Target, a DUF2969 domain-containing protein from Carnobacterium: MSKGNKKIQVEVKETPNNREGFVELELYVNDEKIGQLQQEEGQTVTVKTNSGTESKVRTVDEGINKLIMDYNLYQM

Starting antibody Fv: VH: QVQLVQSGAEVKKPGASVKVSCKAFGYNLDNSYIHWVRQAPGQGLEWVGWITLGRGRTNYAQKFQGRVTMTRDTSISTAYMELSRLRSDDTAVYYCARSLWTVFRLKIWGQGTMVTVSS VL: DIQMTQSPSSVSASVGDRVTIACRASESIDISLNWYQQRPGKAPQLLIYAASILQSGVPSRFSGSGSGTDFTLTINSLQPEDFATYYCQQYYSDPLTFGGGTKLEIK

Co-folded model of the target and the binder:
Amino acid sequence: MSKGNKKIQVEVKETPNNREGFVELELYVNDEKIGQLQQEEGQTVTVKTNSGTESKVRTVDEGINKLIMDYNLYQM
Amino acid sequence: QVQLVQSGAEVKKPGASVKVSCKAFGYNLDNSYIHWVRQAPGQGLEWVGWITLGRGRTNYAQKFQGRVTMTRDTSISTAYMELSRLRSDDTAVYYCARSLWTVFRLKIWGQGTMVTVSS
Amino acid sequence: DIQMTQSPSSVSASVGDRVTIACRASESIDISLNWYQQRPGKAPQLLIYAASILQSGVPSRFSGSGSGTDFTLTINSLQPEDFATYYCQQYYSDPLTFGGGTKLEIK
Repeated sequence: MSKGNKKIQVEVKETPNNREGFVELELYVNDEKIGQLQQEEGQTVTVKTNSGTESKVRTVDEGINKLIMDYNLYQM
Repeated sequence: QVQLVQSGAEVKKPGASVKVSCKAFGYNLDNSYIHWVRQAPGQGLEWVGWITLGRGRTNYAQKFQGRVTMTRDTSISTAYMELSRLRSDDTAVYYCARSLWTVFRLKIWGQGTMVTVSS
Repeated sequence: DIQMTQSPSSVSASVGDRVTIACRASESIDISLNWYQQRPGKAPQLLIYAASILQSGVPSRFSGSGSGTDFTLTINSLQPEDFATYYCQQYYSDPLTFGGGTKLEIK
């Protein structure tokens, strides 16, 4: 097929709330915010989708992957 | 967007010290980990350590413990790396690079500072 | 310390070729693996983080895969600007460690 799928471009942006001991990131796909994550030092990572679904994961990378996977399933 | 600008090249004799600066420009720099990574001519990349611009916490690779000191000046958003008792095998380009707390992707790099140690 | 082993150390290829570069960790690093491109005389540039996620602005001909100990960077349809040295780097634990690099040269 001559019409191929566009590769998903993921951008991770820092919010103004980041500080030592606390991380807050927003994820964008093709310039659309798809969710965010937060972690306080010593705690699990909280992942929030735009629909308001919250979940806990162990690492920031797992949170990024979860948001990407949730986005892909939503588009299906 | 964060940008990192480093001090100029240095030529030193064995036994001397060198202090390289890395000035950060941009948004909300208090969350920055400034990593130092060096590269000897024709060689690969070697991590030296990091310092936080916010609170000045440091973490050094064991190889450099006792010879490296990292400091920062919060008033000008500048990190420093000082390496003492220089040897010829410390000749390298020294880069600074920025990361966030739990995501250690080194997206933003300084231009590098060549440090040459020769008699 | 987690040691990163890259192979091959160099590769000669032509524009339009497909190239695969391997990186192996001495112990599991899950997906905590970055890929960098470095052109001569320049600072490294981040291509891929978390083993497979393309950094914003990186062309889609680059892809990464793997988890645990074995990782791969693939470049499809090489372009003239892709001739550079490539490094993997783990961030699973301190100290951060880099692979030895793979120099990609024009044939």

Binder residues are labelled HC (heavy chain) or LC (light chain), and unlabelled residues belong to the target. Numbering is sequential along each chain and follows no antibody scheme. Every structure and binding outcome here was computed, and nothing was measured.

The site combined strand residues such as V10, V12, E14, V23, L25 and Q39, a loop from T15 to G21, the loop residue E41, and a helical face bearing V60, D61, I64, N65 and I68. It mixed hydrophobic side chains with acidic ones. In the starting model, the heavy chain engaged the loops and strands, while the light chain met the helix and the region around V10.

## Mutant 1: HC R105→W

HC R105, in CDR-H3, hydrogen-bonded to the backbone of V12. With tryptophan there, computed binding went up. HC W105 lay against V12, L25 and I64, and LC Y49 took over the bond to the V12 backbone, while HC N31 lost its hydrogen bond to E14. An aromatic ring probably suited this hydrophobic patch better than a charged group did. The mutant became the parent.

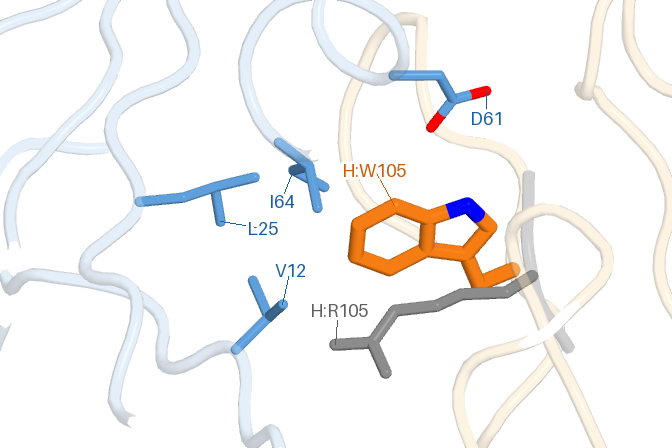
HC R105→W, with the old side chain in gray, the new one in orange, and target V12, L25, D61 and I64 in blue. Only one of the repeated predictions is pictured each time, with dashes for its possible hydrogen bonds; the text follows the consensus of the predictions, so the two can differ.

## Mutant 2: HC N31→A

In CDR-H1, HC N31 rested against N18 and R19. The alanine mutant ranked better than the parent. HC A31 kept those contacts, HC Y27 now met E14, and HC N28 gained hydrogen bonds to E14 and the T15 backbone. The smaller side chain may have let its neighbours settle against the target. The mutation was carried forward.

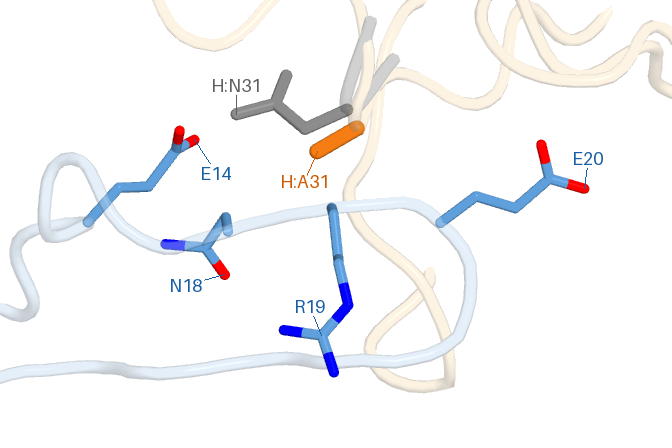
HC N31→A beside target E14, N18, R19 and E20.

## Mutant 3: HC T102→P

HC T102 in CDR-H3 only grazed V23, Q39 and V60. Proline was predicted to improve binding. It made no consistent target contact itself, but HC W101 gained a hydrogen bond to Q39, HC F104 replaced HC V103 against V60, and HC N28 met N18. HC L100 lost contact with N18, and HC W105 with L25. Proline restricts the backbone, so it may have helped by shaping the loop. The parent now carried HC W105, HC A31 and HC P102.

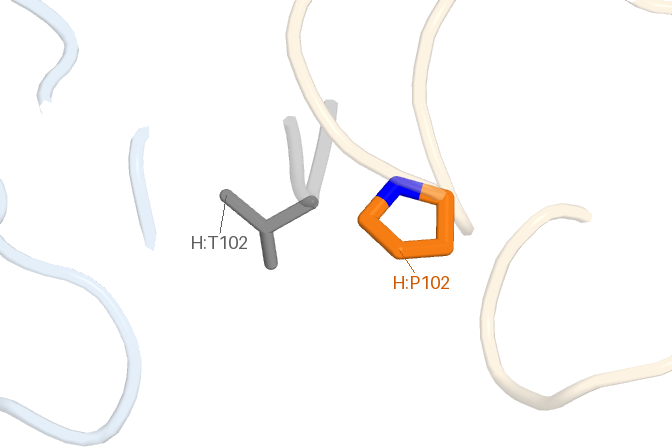
HC T102→P, with the previous binder superimposed on the new pose.

## Mutant 4: HC R57→H

HC R57 in CDR-H2 lay along E20 and formed salt bridges with E20 and E41. Histidine ranked worse and was not kept. It hydrogen-bonded to E20 but made no salt bridge, probably because it is shorter and mostly neutral. CDR-H3 contacts also shifted: HC P102 met V23 and V60, HC V103 replaced HC F104 at V60, and HC W101 lost its bond to Q39.

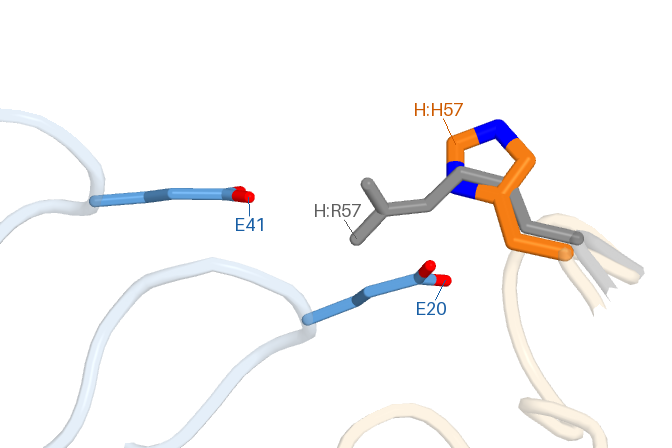
HC R57→H with target E20 and E41.

## Mutant 5: LC I31→E

LC I31, in CDR-L1, sat against D61 on the helix. Computed binding went down with glutamate, and the parent stood. LC E31 made only glancing contact with D61 and N65, and the CDR-H3 contacts shifted as in mutant 4. The likely cost was giving up isoleucine's packing while placing a negative charge near the acidic D61.

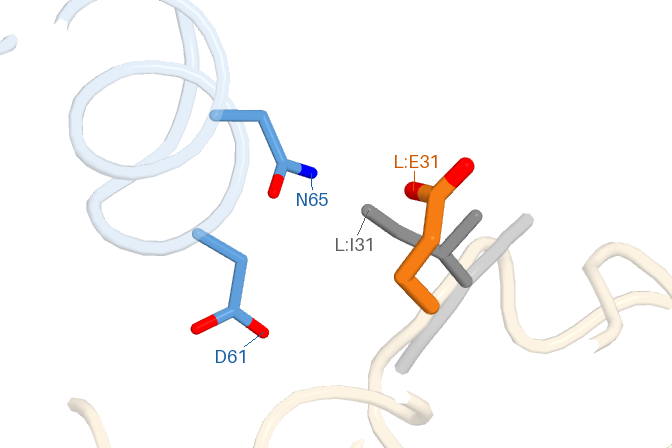
LC I31→E near target D61 and N65.

## Mutant 6: HC D30→L

HC D30 in CDR-H1 had marginal contact with R19 and E20. The leucine mutant ranked worse and was set aside. HC L30 just brushed E20, while at D61 LC S32 gained a hydrogen bond and LC A50 lost contact. These changes did not clearly explain the result.

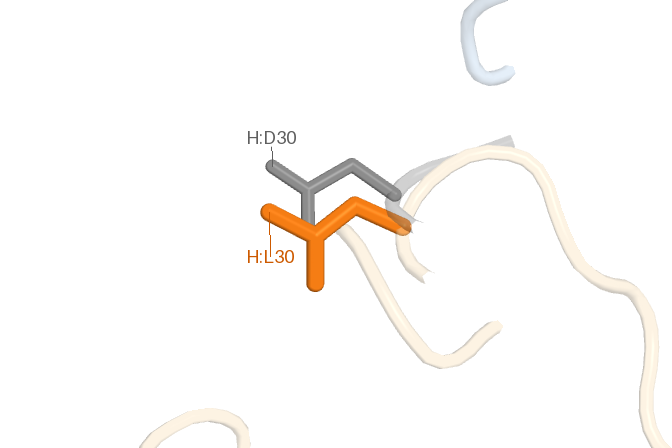
The old and new side chains of HC D30→L.

## Mutant 7: HC A31→N

This mutation restored the starting asparagine where HC A31 touched N18 and R19. It was predicted to impair binding greatly, so alanine stayed. HC N31 touched the same residues, but HC N28 lost its bond to E14 and its contact with N18, and the CDR-H3 shift recurred. As mutant 2 suggested, the larger side chain probably interfered with the fit of its neighbours.

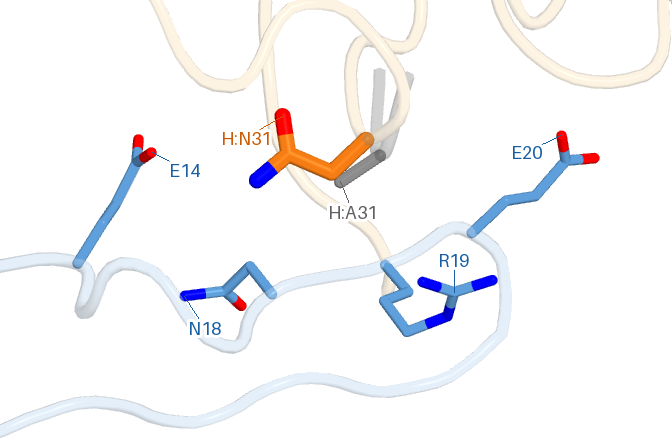
HC A31→N alongside target E14, N18, R19 and E20.

## Mutant 8: HC T52→K

HC T52 in CDR-H2 sat against E20 and hydrogen-bonded to it. Lysine ranked far worse and was dropped. HC K52 formed a salt bridge with E20, but HC R57 lost its own bridge to that residue. A long cation may have crowded this spot and competed with the arginine, so that the new charge pair came at the expense of an existing one.

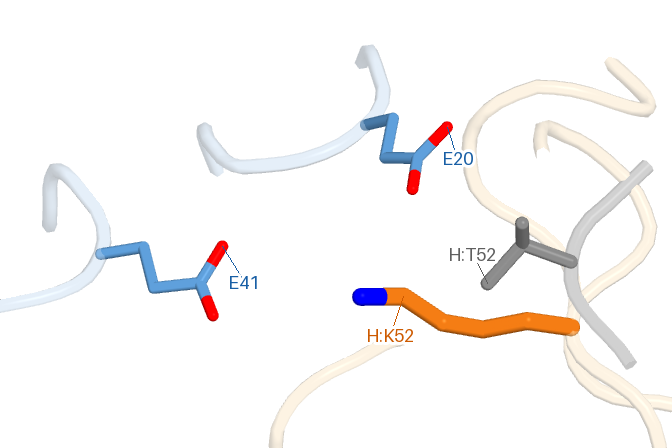
HC T52→K with target E20 and E41.

## Mutant 9: HC R55→N

Also in CDR-H2, HC R55 lay against E20 and bonded to it through its own backbone. Asparagine left computed binding about the same, and the parent was retained. HC N55 preserved those interactions and added a side-chain hydrogen bond to E20. The position seemed to contribute through its backbone more than through its charge.

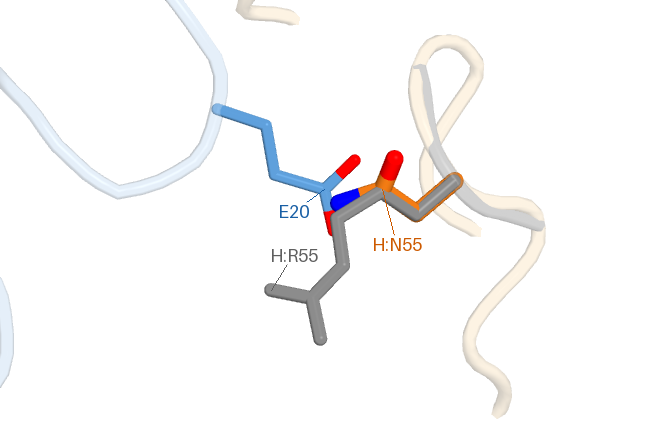
HC R55→N next to target E20.

## Mutant 10: HC R57→Y

Tyrosine replaced the arginine that paired with E20 and E41. Computed binding went down, so HC R57 remained. HC Y57 scarcely reached E20, the salt bridges were gone, and CDR-H3 shifted as it had with histidine. Together, the two substitutions suggested that these glutamates favored a long, positively charged partner over a ring.

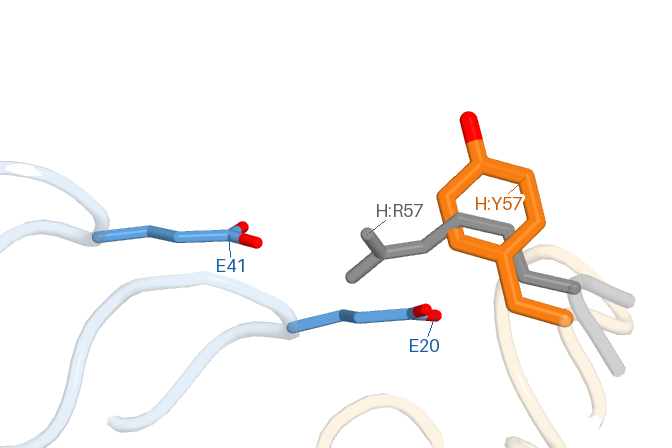
HC R57→Y near target E20 and E41.

## Mutant 11: HC T52→G

Glycine removed the threonine side chain that touched and hydrogen-bonded to E20. The mutant ranked worse and was not carried forward. HC G52 had little contact with E20, although HC Y33 now met that residue and the HC G54 backbone bonded to it. HC N28 lost its bond to E14. The new contacts apparently did not make up for the missing hydroxyl, and glycine may also have loosened the loop.

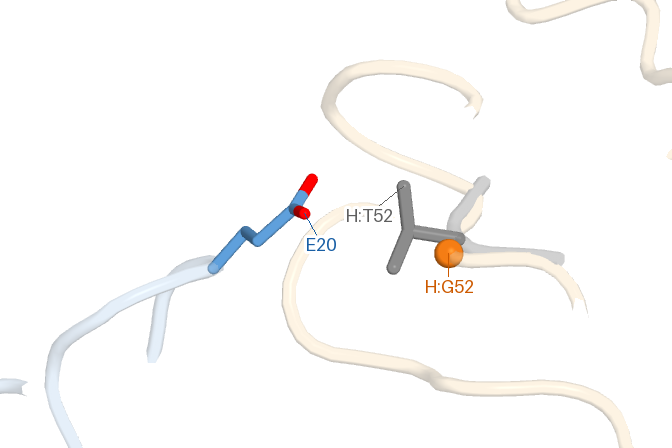
HC T52→G beside target E20.

## Mutant 12: HC L100→E

HC L100 in CDR-H3 nestled against E14 and V23. With glutamate, computed binding fell steeply, and leucine was kept. HC E100 hydrogen-bonded to N18 but lost V23 and placed its charge close to E14. HC K107 gained a salt bridge to E14, while HC N28 lost its bonds to E14 and the T15 backbone. Lost hydrophobic packing, compounded by repulsion, probably outweighed the new polar contacts.

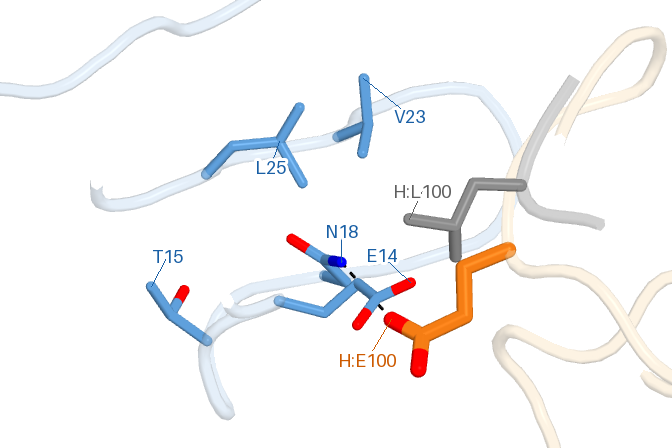
HC L100→E among target E14, T15, N18, V23 and L25.

## Mutant 13: HC A31→R

Arginine took the place of the alanine lying against N18 and R19. The mutant ranked far worse, leaving the parent unchanged. HC R31 still touched N18 and R19, so the contacts alone did not explain the drop. Taken with the asparagine results, it suggested that larger side chains were hard to accommodate here.

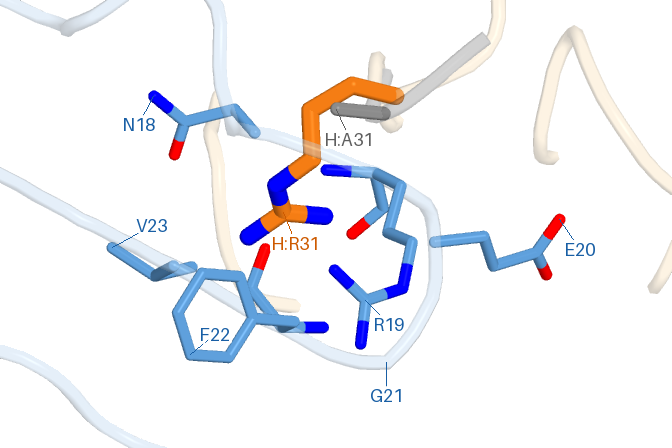
HC A31→R with the target stretch from N18 to V23.

## Mutant 14: HC R98→L

HC R98, at the base of CDR-H3, formed a salt bridge with E14. Leucine was predicted to impair binding severely and was not adopted. HC L98 had no stable contact with the target. HC N28 also lost its bonds to E14 and the T15 backbone, and HC W101 its bond to Q39. The salt bridge may have anchored a wider polar network.

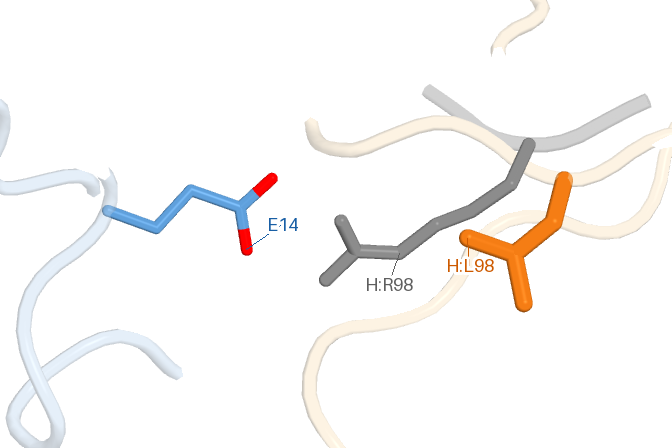
HC R98→L and target E14.

## Mutant 15: HC T52→S

Serine removed a methyl group from the threonine that touched and bonded to E20. The mutant ranked about level with the parent, which was retained. HC S52 kept the hydrogen bond, and HC Y33 supplied packing against E20. Set beside lysine and glycine, this pointed to a small hydroxyl-bearing side chain as the useful feature.

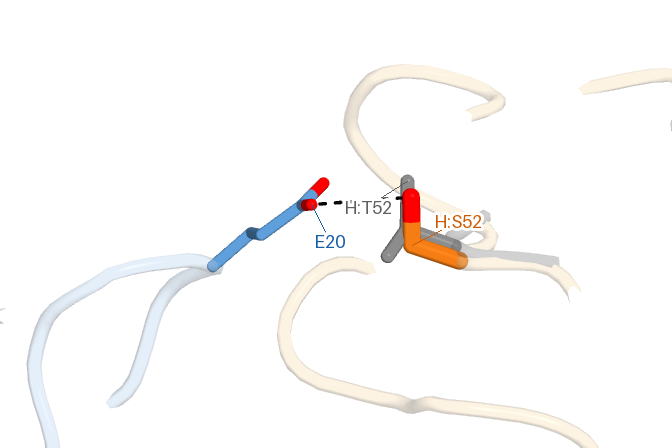
HC T52→S next to target E20.

## Mutant 16: HC D30→K

Lysine reversed the charge of HC D30, which lay at the fringe of R19 and E20. Computed binding went down, and aspartate stayed. HC K30 only skimmed E20, without a salt bridge, and HC N28 lost contact with N18. Since leucine also ranked worse, aspartate may have supported the local loop shape, but the contacts did not establish this.

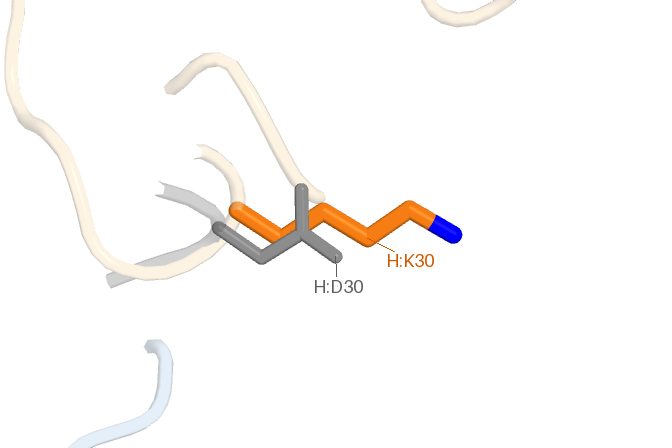
The old and new side chains of HC D30→K.

## Mutant 17: HC L100→N

Asparagine, similar in size but polar, replaced the leucine touching E14 and V23. It ranked far worse and was discarded. HC N100 hydrogen-bonded to E14 but no longer reached V23. HC N28 lost its bond to E14, and the CDR-H3 shift returned. Because a neutral polar residue also fared badly, the glutamate result probably reflected lost hydrophobic contact as well as charge.

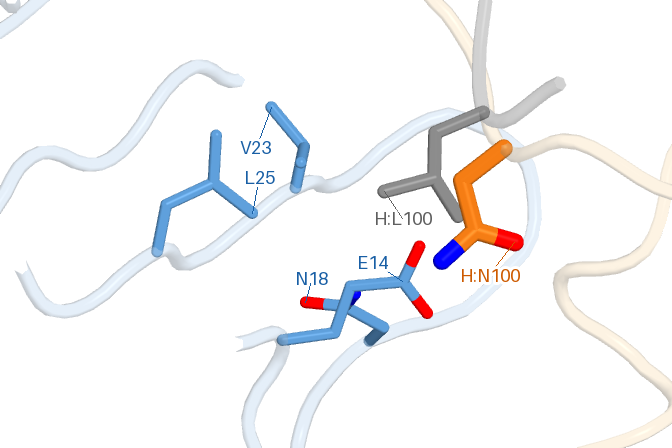
HC L100→N among target E14, N18, V23 and L25.

## Mutant 18: HC R98→F

Phenylalanine replaced the arginine paired with E14. Computed binding dropped sharply, and the parent stood. HC F98 made only faint contact with E14. As with leucine, HC N28 lost its bonds to E14 and the T15 backbone, and HC W101 its bond to Q39. Hydrophobic bulk seemed unable to substitute for the charge pair.

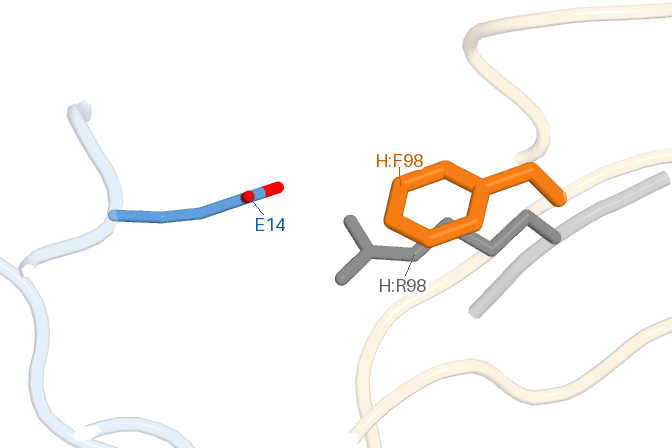
HC R98→F and target E14.

## Final design

The best design overall was mutant 3, which carried HC R105→W, HC N31→A and HC T102→P. It ranked far better than the start, and its interface was predicted with confidence.

Final sequence: VH: QVQLVQSGAEVKKPGASVKVSCKAFGYNLDASYIHWVRQAPGQGLEWVGWITLGRGRTNYAQKFQGRVTMTRDTSISTAYMELSRLRSDDTAVYYCARSLWPVFWLKIWGQGTMVTVSS VL: DIQMTQSPSSVSASVGDRVTIACRASESIDISLNWYQQRPGKAPQLLIYAASILQSGVPSRFSGSGSGTDFTLTINSLQPEDFATYYCQQYYSDPLTFGGGTKLEIK

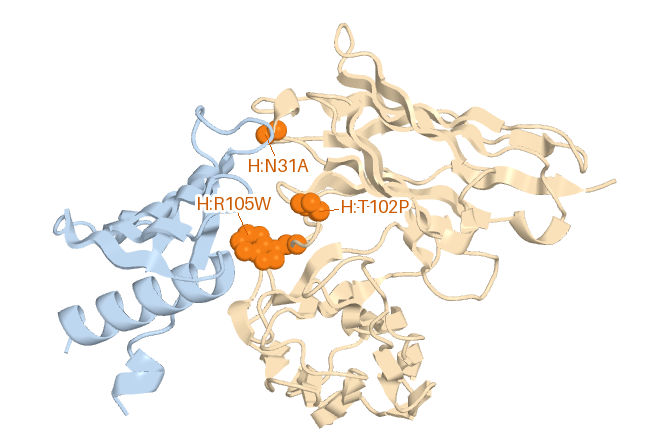
The final complex, with the target in pale blue, the binder in pale orange, and side chains that differ from the start as orange spheres.

## What the predictions favored

At the target's acidic residues, the predictions favored well-placed arginines: HC R98 against E14, and HC R57 against E20 and E41. E20 was also best served by a small hydroxyl side chain at HC 52, either threonine or serine, while HC 55 accepted asparagine in place of arginine with its backbone bond intact.

Hydrophobic side chains were preferred at HC W105 over V12, V60 and I64, at HC L100 against E14 and V23, and at LC I31 beside D61. A small alanine at HC 31 and a rigid proline at HC 102 appeared to help their neighbours fit. HC N28, HC W101, HC F104, LC I53 and LC Y91 also contributed to the modelled interface, though none was mutated.

The changes to avoid were larger residues at HC 31, polar or acidic ones at HC 100, an acid at LC 31, glycine at HC 52, and loss of either salt-bridging arginine. HC D30 was best left alone, for reasons that remained unclear. Despite the acidic site, added positive charge was no general remedy: it lowered computed binding at HC 30, and did so steeply at HC 31 and HC 52.